The target is a DUF2690 domain-containing protein from Actinoplanes: MTWFARAATALLTLVATATVLTPGGATAAAPGGRTFLKATTIRSDDGKVLPATIYRLPNGYTETVVEPAAFQKALAAAAESSDPCGYVCDGKNPATYPVLGRDGHTYLCGSDAFSPRTLNGGYAVVELRYSPRCRTAWTRGCCYTVFSGFSYYSNGVQRDWVYAEARNSGKSVYTVMLNDAYLQYKACYDSQIGGTPEWACTGKY

The starting design is an 80-residue minibinder: RLILKVKEDEDILLMRVNPRGEGDLEAYKEFMEIFLEYLKALSETDDEEERKRIRKEFVEKLRELMEKYYGDIGDDFFQN

Modelled complex:
Amino acid sequence: MTWFARAATALLTLVATATVLTPGGATAAAPGGRTFLKATTIRSDDGKVLPATIYRLPNGYTETVVEPAAFQKALAAAAESSDPCGYVCDGKNPATYPVLGRDGHTYLCGSDAFSPRTLNGGYAVVELRYSPRCRTAWTRGCCYTVFSGFSYYSNGVQRDWVYAEARNSGKSVYTVMLNDAYLQYKACYDSQIGGTPEWACTGKY
Amino acid sequence: RLILKVKEDEDILLMRVNPRGEGDLEAYKEFMEIFLEYLKALSETDDEEERKRIRKEFVEKLRELMEKYYGDIGDDFFQN
């Protein structure tokens, strides 16, 4: 048995439910039990239009996900213009925090941001916000609830988390950003206001 | 050490929390108890003046928590 065969066997044990979904089946379900609803586009804060897909999740919510190839194209373009911000960006305001571009000009982390994932639960909408320029993520959302974001190392161990609430509950809010270079982040809202939060979350990026 | 940065102003309450303070699990547990009690208290009233008072009390409890374990709390997220 080769190294890959042993790793594949272990993966099948750990990811058995995901690997039972075959591409050749009569209905190929999207990852995580979600179903395709429609193709769409989203717009970045610097005006780029990115293709995206709307999915229905098992719990009835919808999630809009930027196409992976479009996301990678945005990252590749950003990599040509600046280095990632890194951990110094943890806790910084994306609307005001600058990075130095290779062209010698400074740019704000939020100025090229877009939402790779947006979760719509009917009562609230939460966005995983991402800065290609800084390689940072944060949560933006509305309305009438509280919002969080959770950061993870690539091995799945949780890092920092962030929280935001508006005093005027009908107002949108956003959290401070966290480094997301070679890390993962998910954006959440509390789907049950009162007591222990029940976080409804986007997928990770 | 537990990292807890809190910013409260007229419109927004923001937090950044690092739960992985080895030797500081008691501080994080106590933070979570305070936070969950805060969310419960908010859910029990619709009165905006009472909600403002509950938020101020919460921030003060967080300040006391950080002083108890570390001697100070950073509460200025927007000077970055």
């Amino acid at each position: 048995m080769t190294w890959f065969a042993r790793a594949a066997t272990a993966l099948l044990t750990l990811v058995a439910t995901a690997t039972v979904l075959t591409p050749g089946g009569a209905t190929a379900a999207a990852p995580g039990g979600r179903t395709f609803l429609k193709a769409t586009t989203i717009r970045s804060d610097d005006g780029k239009v990115l293709p995206a897909t709307i999915y229905r999740l098992p719990n009835g919510y919808t999630e809009t996900v930027v196409e992976p190839a479009a996301f990678q194209k945005a990252l590749a373009a950003a990599a040509e213009s600046s280095d990632p911000c890194g951990y110094v960006c943890d806790g910084k305001n994306p609307a005001t925090y600058p990075v130095l571009g290779r062209d010698g000009h400074t740019y704000l982390c939020g100025s090229d941001a877009f939402s790779p994932r947006t979760l719509n639960g009917g009562y609230a909408v939460v966005e995983l916000r991402y800065s290609p320029r800084c390689r940072t993520a944060w949560t933006r959302g509305c309305c009438y609830t509280v919002f969080s974001g959770f950061s993870y190392y690539s091995n799945g161990v949780q890092r920092d988390w962030v929280y935001a609430e508006a005093r005027n509950s009908g107002k949108s809010v956003y959290t401070v950003m966290l480094n997301d270079a070679y890390l993962q982040y998910k954006a959440c809202y509390d789907s049950q206001i009162g007591g222990t939060p029940e976080w409804a979350c986007t997928g990770k990026y | 050490r537990l990292i807890l940065k809190v910013k409260e102003d007229e419109d927004i309450l923001l937090m950044r929390v690092n739960p992985r303070g080895e030797g500081d699990l008691e501080a994080y547990k106590e933070f979570m108890e305070i936070f969950l009690e805060y969310l419960k208290a908010l859910s029990e009233t619709d009165d905006e003046e009472e909600r403002k008072r509950i938020r101020k009390e919460f921030v003060e409890k967080l300040r006391e928590l950080m002083e108890k374990y570390y001697g100070d709390i950073g509460d200025d997220f927007f000077q970055n």

The site centres on the target strand running from R159 to A166 and the loop residue R167 just beyond it. The binder's second strand pairs with it, through backbone hydrogen bonds from L13, M15 and V17 to target E165, Y163 and W161. The binder's first helix covers those target side chains, while its second helix reaches E165 and R167. All structures and binding outcomes here are computed, and none has been checked by experiment. The baseline is the best design so far, beginning with the starting one.

## Trial 1: K40V

The K40V replacement is predicted to leave affinity about the same. Binder K40, on the first helix, only grazes target G195, and valine does likewise, so the charge probably contributes little here. The baseline keeps K40.

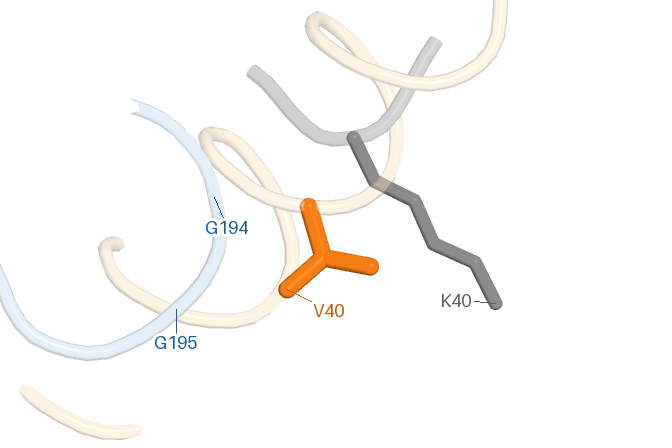
K40V beside target G194 and G195, with the old side chain in gray, the new one in orange and target residues in blue. Each close-up shows one of several predicted models, with close polar atoms joined by dashes; only those that persist from model to model count as bonds in the text.

## Trial 2: D11W, R55W

Predicted binding strength for the D11W, R55W variant is far below the baseline's. Binder D11 has a backbone hydrogen bond with target R167 and a salt bridge with K171, while binder R55 pairs with target E165. Bulky, neutral tryptophans can form neither salt bridge, and the variant has no reliable pose. Either change could be responsible, and both are dropped.

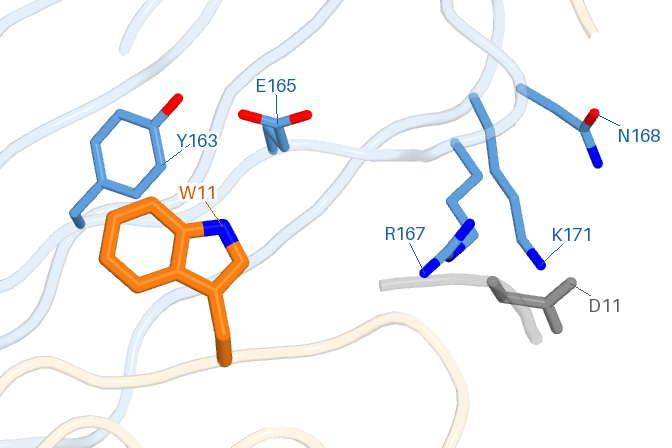
D11W laid onto the baseline's pose, near target E165, R167 and K171.

## Trial 3: L39E

Under L39E, binding is predicted to be worse. The first-helix leucine rests against target P197. Glutamate instead bonds to target Y163 and R167, but sits near the like-charged E165. The pose shifts, and binder D11 loses its backbone bond to R167. The new polar contacts apparently cannot repay these costs, so L39 stays.

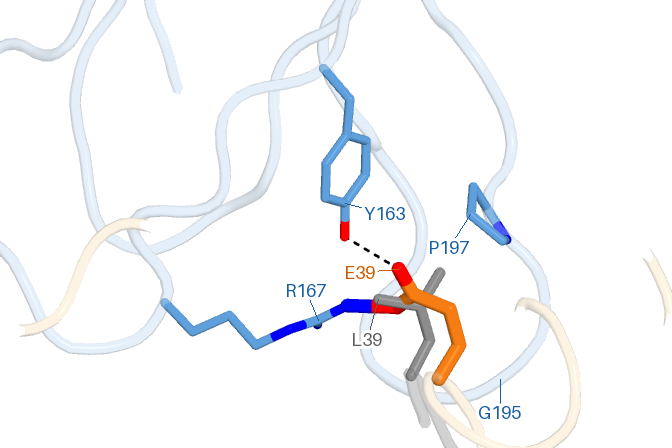
L39E with target Y163, R167 and P197.

## Trial 4: L14M, Y28I

Together, L14M and Y28I are predicted to compromise affinity severely. On the pairing strand, L14 sits against target A164, whereas methionine only brushes it and its neighbours. On the first helix, isoleucine cannot make Y28's hydrogen bond to target W161. Both losses may matter, and neither replacement is kept.

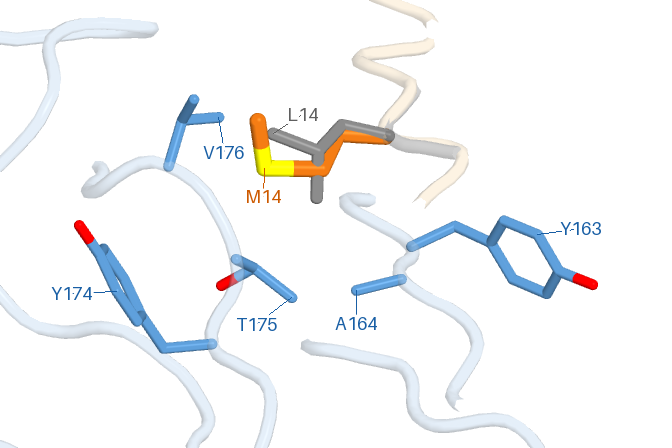
L14M near target A164, Y174 and V176.

## Trial 5: S43P

Modelled binding strength for the S43P variant is higher than for the baseline. The serine lightly touches target I193 to G195, and proline makes no lasting contact. The pose shifts, bringing binder L13 against target Y163 and binder E44 against I193, though binder K52 now nears the like-charged R167. The benefit is probably indirect, perhaps through a reshaped end of the first helix. This becomes the baseline.

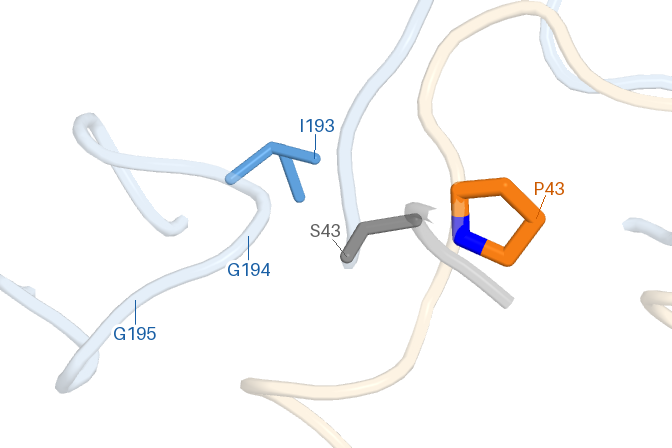
S43P beside target I193, G194 and G195.

## Trial 6: E10L, F31Y

With E10L and F31Y, predicted binding is much worse, and no dependable pose emerges. Loop residue E10 bonds through its backbone to target R167, and helix residue F31 lies against target W161. Leucine removes an acid near the arginine, while tyrosine adds a hydroxyl to a hydrophobic contact. Their effects cannot be separated, and the baseline stands.

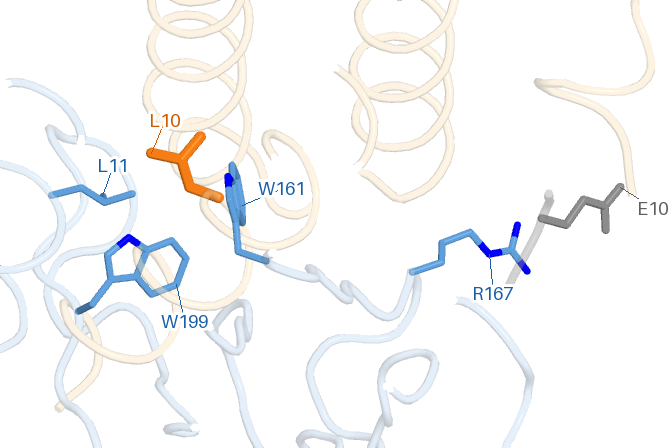
E10L laid onto the baseline's pose, with target W161 and R167.

## Trial 7: E10R, L14M, L25A, F35K

The replacements E10R, L14M, L25A and F35K are expected to cut affinity sharply, and the model cannot place the binder with confidence. R10 puts a positive charge in the loop beside target R167, and K35 substitutes a charge for the ring that covers target W161 and Y163. M14 again alters the residue facing target A164, while L25 has no steady target contact to lose. No single cause is isolated, and all are discarded.

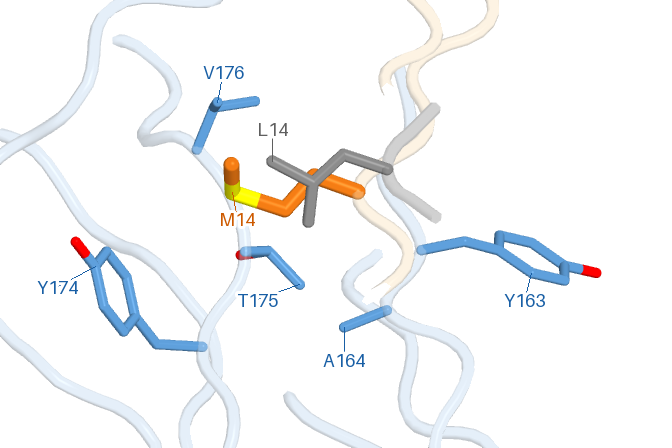
L14M with target Y163, A164 and V176.

## Trial 8: L14D, R55Y

Binding strength for the L14D, R55Y variant is predicted to fall far below the baseline's, with no trustworthy pose. Aspartate brings a charge to the nonpolar contact with target A164, and tyrosine cannot reproduce R55's salt bridge with target E165. Either could plausibly do the damage. The baseline is unchanged.

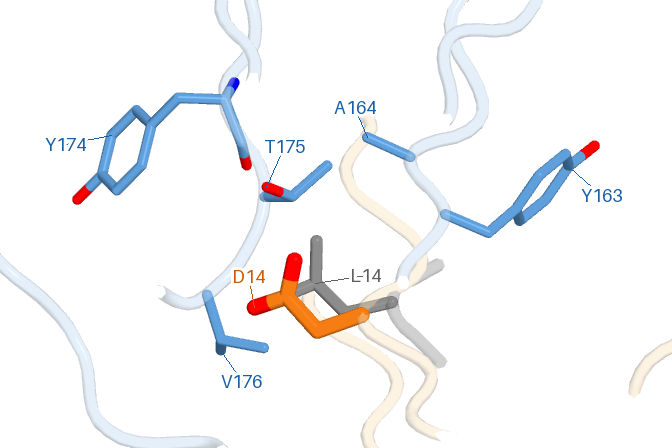
L14D near target A164, Y174 and V176.

## Trial 9: Y28K, K29A

Under Y28K and K29A, computed binding is far worse. Lysine at 28 loses the hydrogen bond to target W161, while position 29 makes no steady target contact before or after. Y28K is the likelier cause, although an effect of K29A on the helix cannot be excluded. Neither is retained.

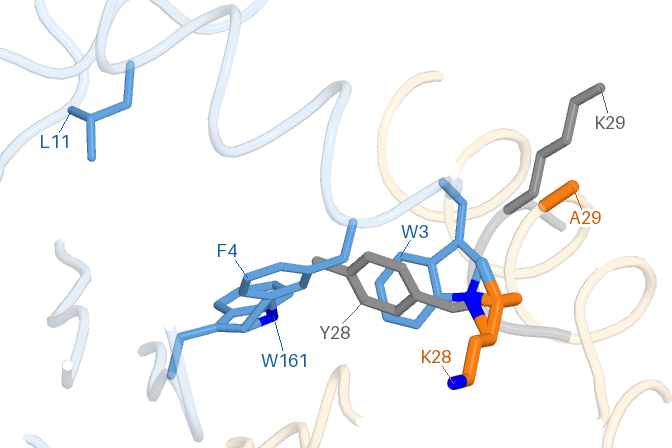
Y28K and K29A with target W3, F4, L11 and W161.

## Trial 10: E10P, M15G

The E10P and M15G pair is predicted to weaken affinity greatly, leaving the pose uncertain. Binder M15 bonds to the backbone of target Y163 and also lies against that residue. Glycine removes the side chain and tends to destabilize strands, while proline constrains the loop that bonds to target R167. Both may disturb the strand pairing, and both are dropped.

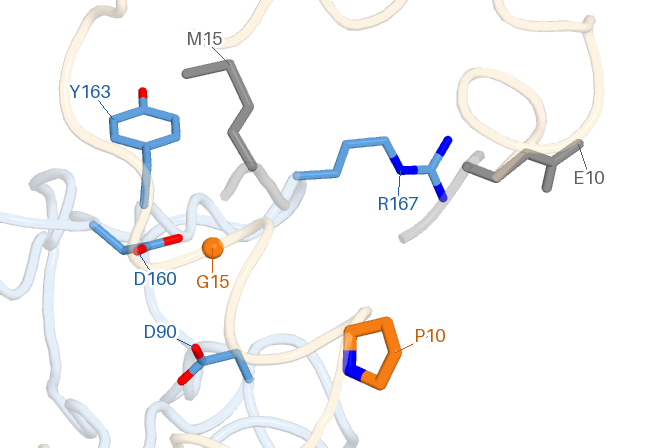
M15G and E10P laid onto the baseline's pose, with target Y163 and R167.

## Trial 11: L13M, L36F, L42Y, K52F

Predicted binding strength for the L13M, L36F, L42Y, K52F variant is lower than for the baseline. M13 preserves the leucine's contacts with target Y163 and E165. F36 keeps target T196 but trades P197 for A7, and Y42 remains peripheral. F52 replaces a like-charge approach to target R167 with direct contact. However, the pose shifts and binder E44 leaves target I193. The added bulk may fit poorly, but the contacts identify no culprit. The baseline stands.

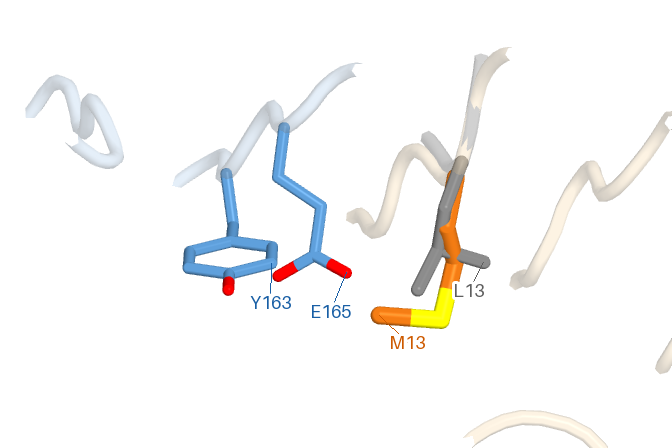
L13M beside target Y163 and E165.

## Trial 12: I12V, L39M

With I12V and L39M, binding is predicted to be better. The smaller V12 loosens the strand's contact with target V173. M39 lies against target Y163 and P197, as leucine does in the baseline, retaining the nonpolar character that L39E removed. Elsewhere, binder P19 and Y28 pick up target L21, while binder L36 loses T196. Neither replacement's own contacts explain the gain. Both enter the baseline.

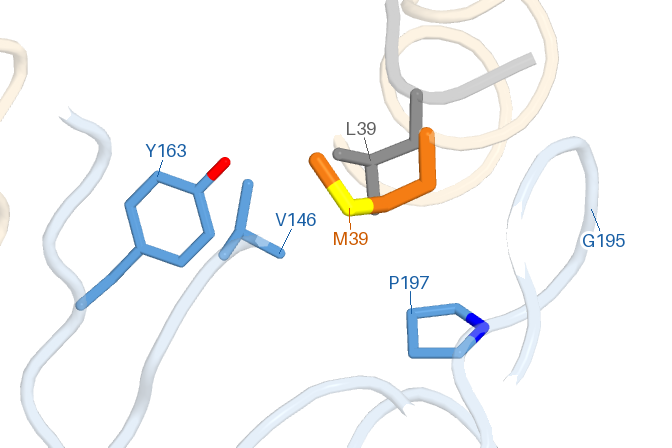
L39M among target V146, Y163, G195 and P197.

## Trial 13: E10W

The E10W replacement is predicted to reduce affinity drastically, and no reliable pose remains. In this baseline, E10 forms a salt bridge with target R167 as well as its backbone bond. Position 10 changes alone here, so it suffices to cause the loss. Together with the leucine, arginine and proline variants, this suggests that the loop needs its acid, for charge pairing or for shape. E10 stays.

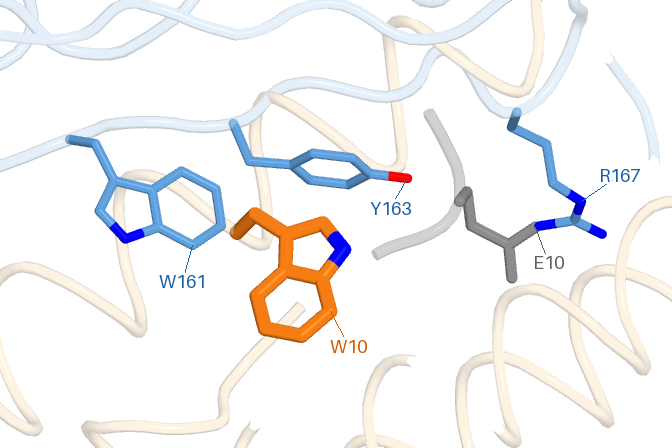
E10W laid onto the baseline's pose, with target Y163 and R167.

## Trial 14: Y28Q

Computed binding strength for the Y28Q variant is below the baseline's. Y28 hydrogen-bonds to target W161 and to the backbone of target L21, which it also lies against. Glutamine holds none of these contacts, and binder P19, F35 and L36 lose contacts too. Since isoleucine and lysine also disengage, tyrosine's combination of ring and hydroxyl probably matters. Y28 is kept.

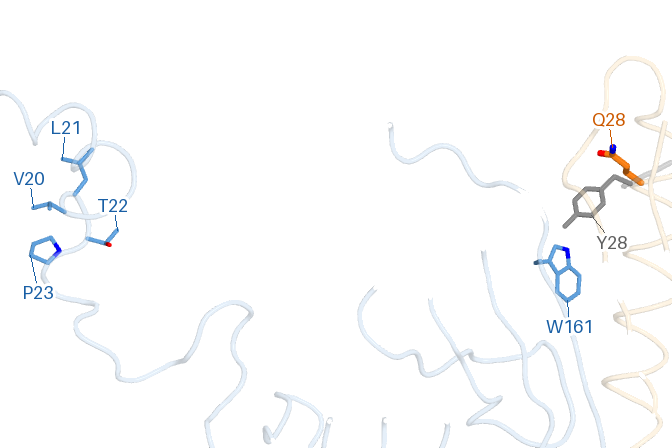
Y28Q near target L21 and W161.

## Trial 15: R20Y

Under R20Y, predicted binding is worse. This loop arginine only skims the target, whereas tyrosine settles against target Q158 and R159. Binder E8 and D9 gain bonds to target R167, but E10 loses its backbone bond there, and binder L13 and P19 lose target Y163 and L21. The local gain seems to be outweighed by this rearrangement, so R20 stays.

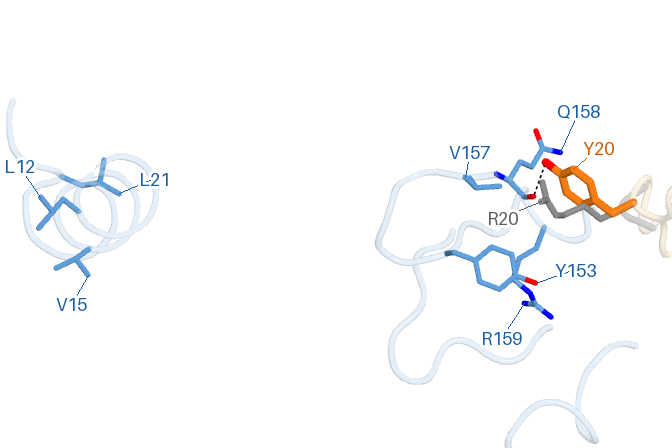
R20Y near target V157, Q158 and R159.

## Trial 16: L2M, E8Y, P43S, Q79L

The replacements L2M, E8Y, P43S and Q79L are predicted to boost affinity. Positions 2 and 8 make no steady target contact before or after. The restored S43 rests against target G194. L79 gives up glutamine's hydrogen bond to the backbone of target G91 but keeps the contact with V176, a natural partner for leucine. Binder V12, M32 and F35 gain target V173, W161 and P197 respectively, while binder R16 loses L178, and P19 and Y28 lose contacts with L21. Broader hydrophobic contact may explain the result, though no one replacement can be credited. All are carried forward.

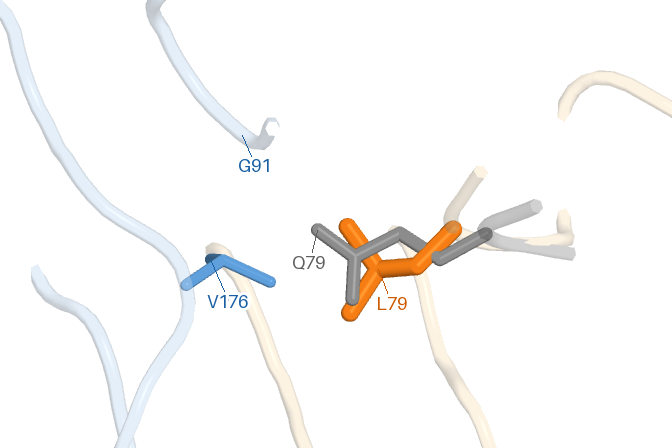
Q79L beside target G91 and V176.

## The final design

The best design comes from trial 16: RMILKVKYDEDVLLMRVNPRGEGDLEAYKEFMEIFLEYMKALSETDDEEERKRIRKEFVEKLRELMEKYYGDIGDDFFLN

It differs from the start by L2M, E8Y, I12V, L39M and Q79L. Its predicted binding is far better, and its interface is modelled with confidence.

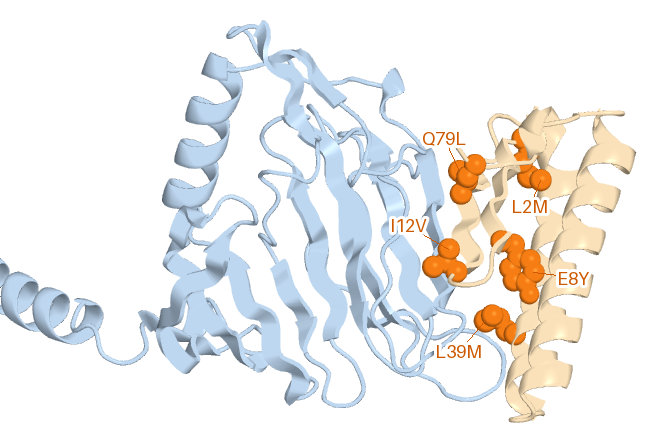
The final complex, with the target in pale blue, the binder in pale orange and side chains that differ from the start as orange spheres.

## What the target wants

The predictions favor a binder strand paired through L13, M15 and V17 with target E165, Y163 and W161, with L14 against target A164. Binder R16 complements target D90 and D160, and N18 hydrogen-bonds to D160. Above this strand, they favor hydrophobic cover for target W161, Y163 and P197, supplied by binder F31, M32, F35 and leucine or methionine at 39.

Near target E165 and R167, the favored binder residues are E10, D11, Y38 and R55, although only E10 is tested alone. Tyrosine is preferred at 28, even though it is not among the final design's main contacts. Position 40 tolerates valine, and the better residue at 43 may depend on the surrounding sequence.

The predictions argue against bulky replacements in the loop at 10 and 11, an acid at 39 and tyrosine at 20. On the weaker evidence of combined replacements, they also disfavor charges at 14 and 35 and glycine in the pairing strand. An added side-chain contact is a doubtful trade when it costs a backbone bond to target R167.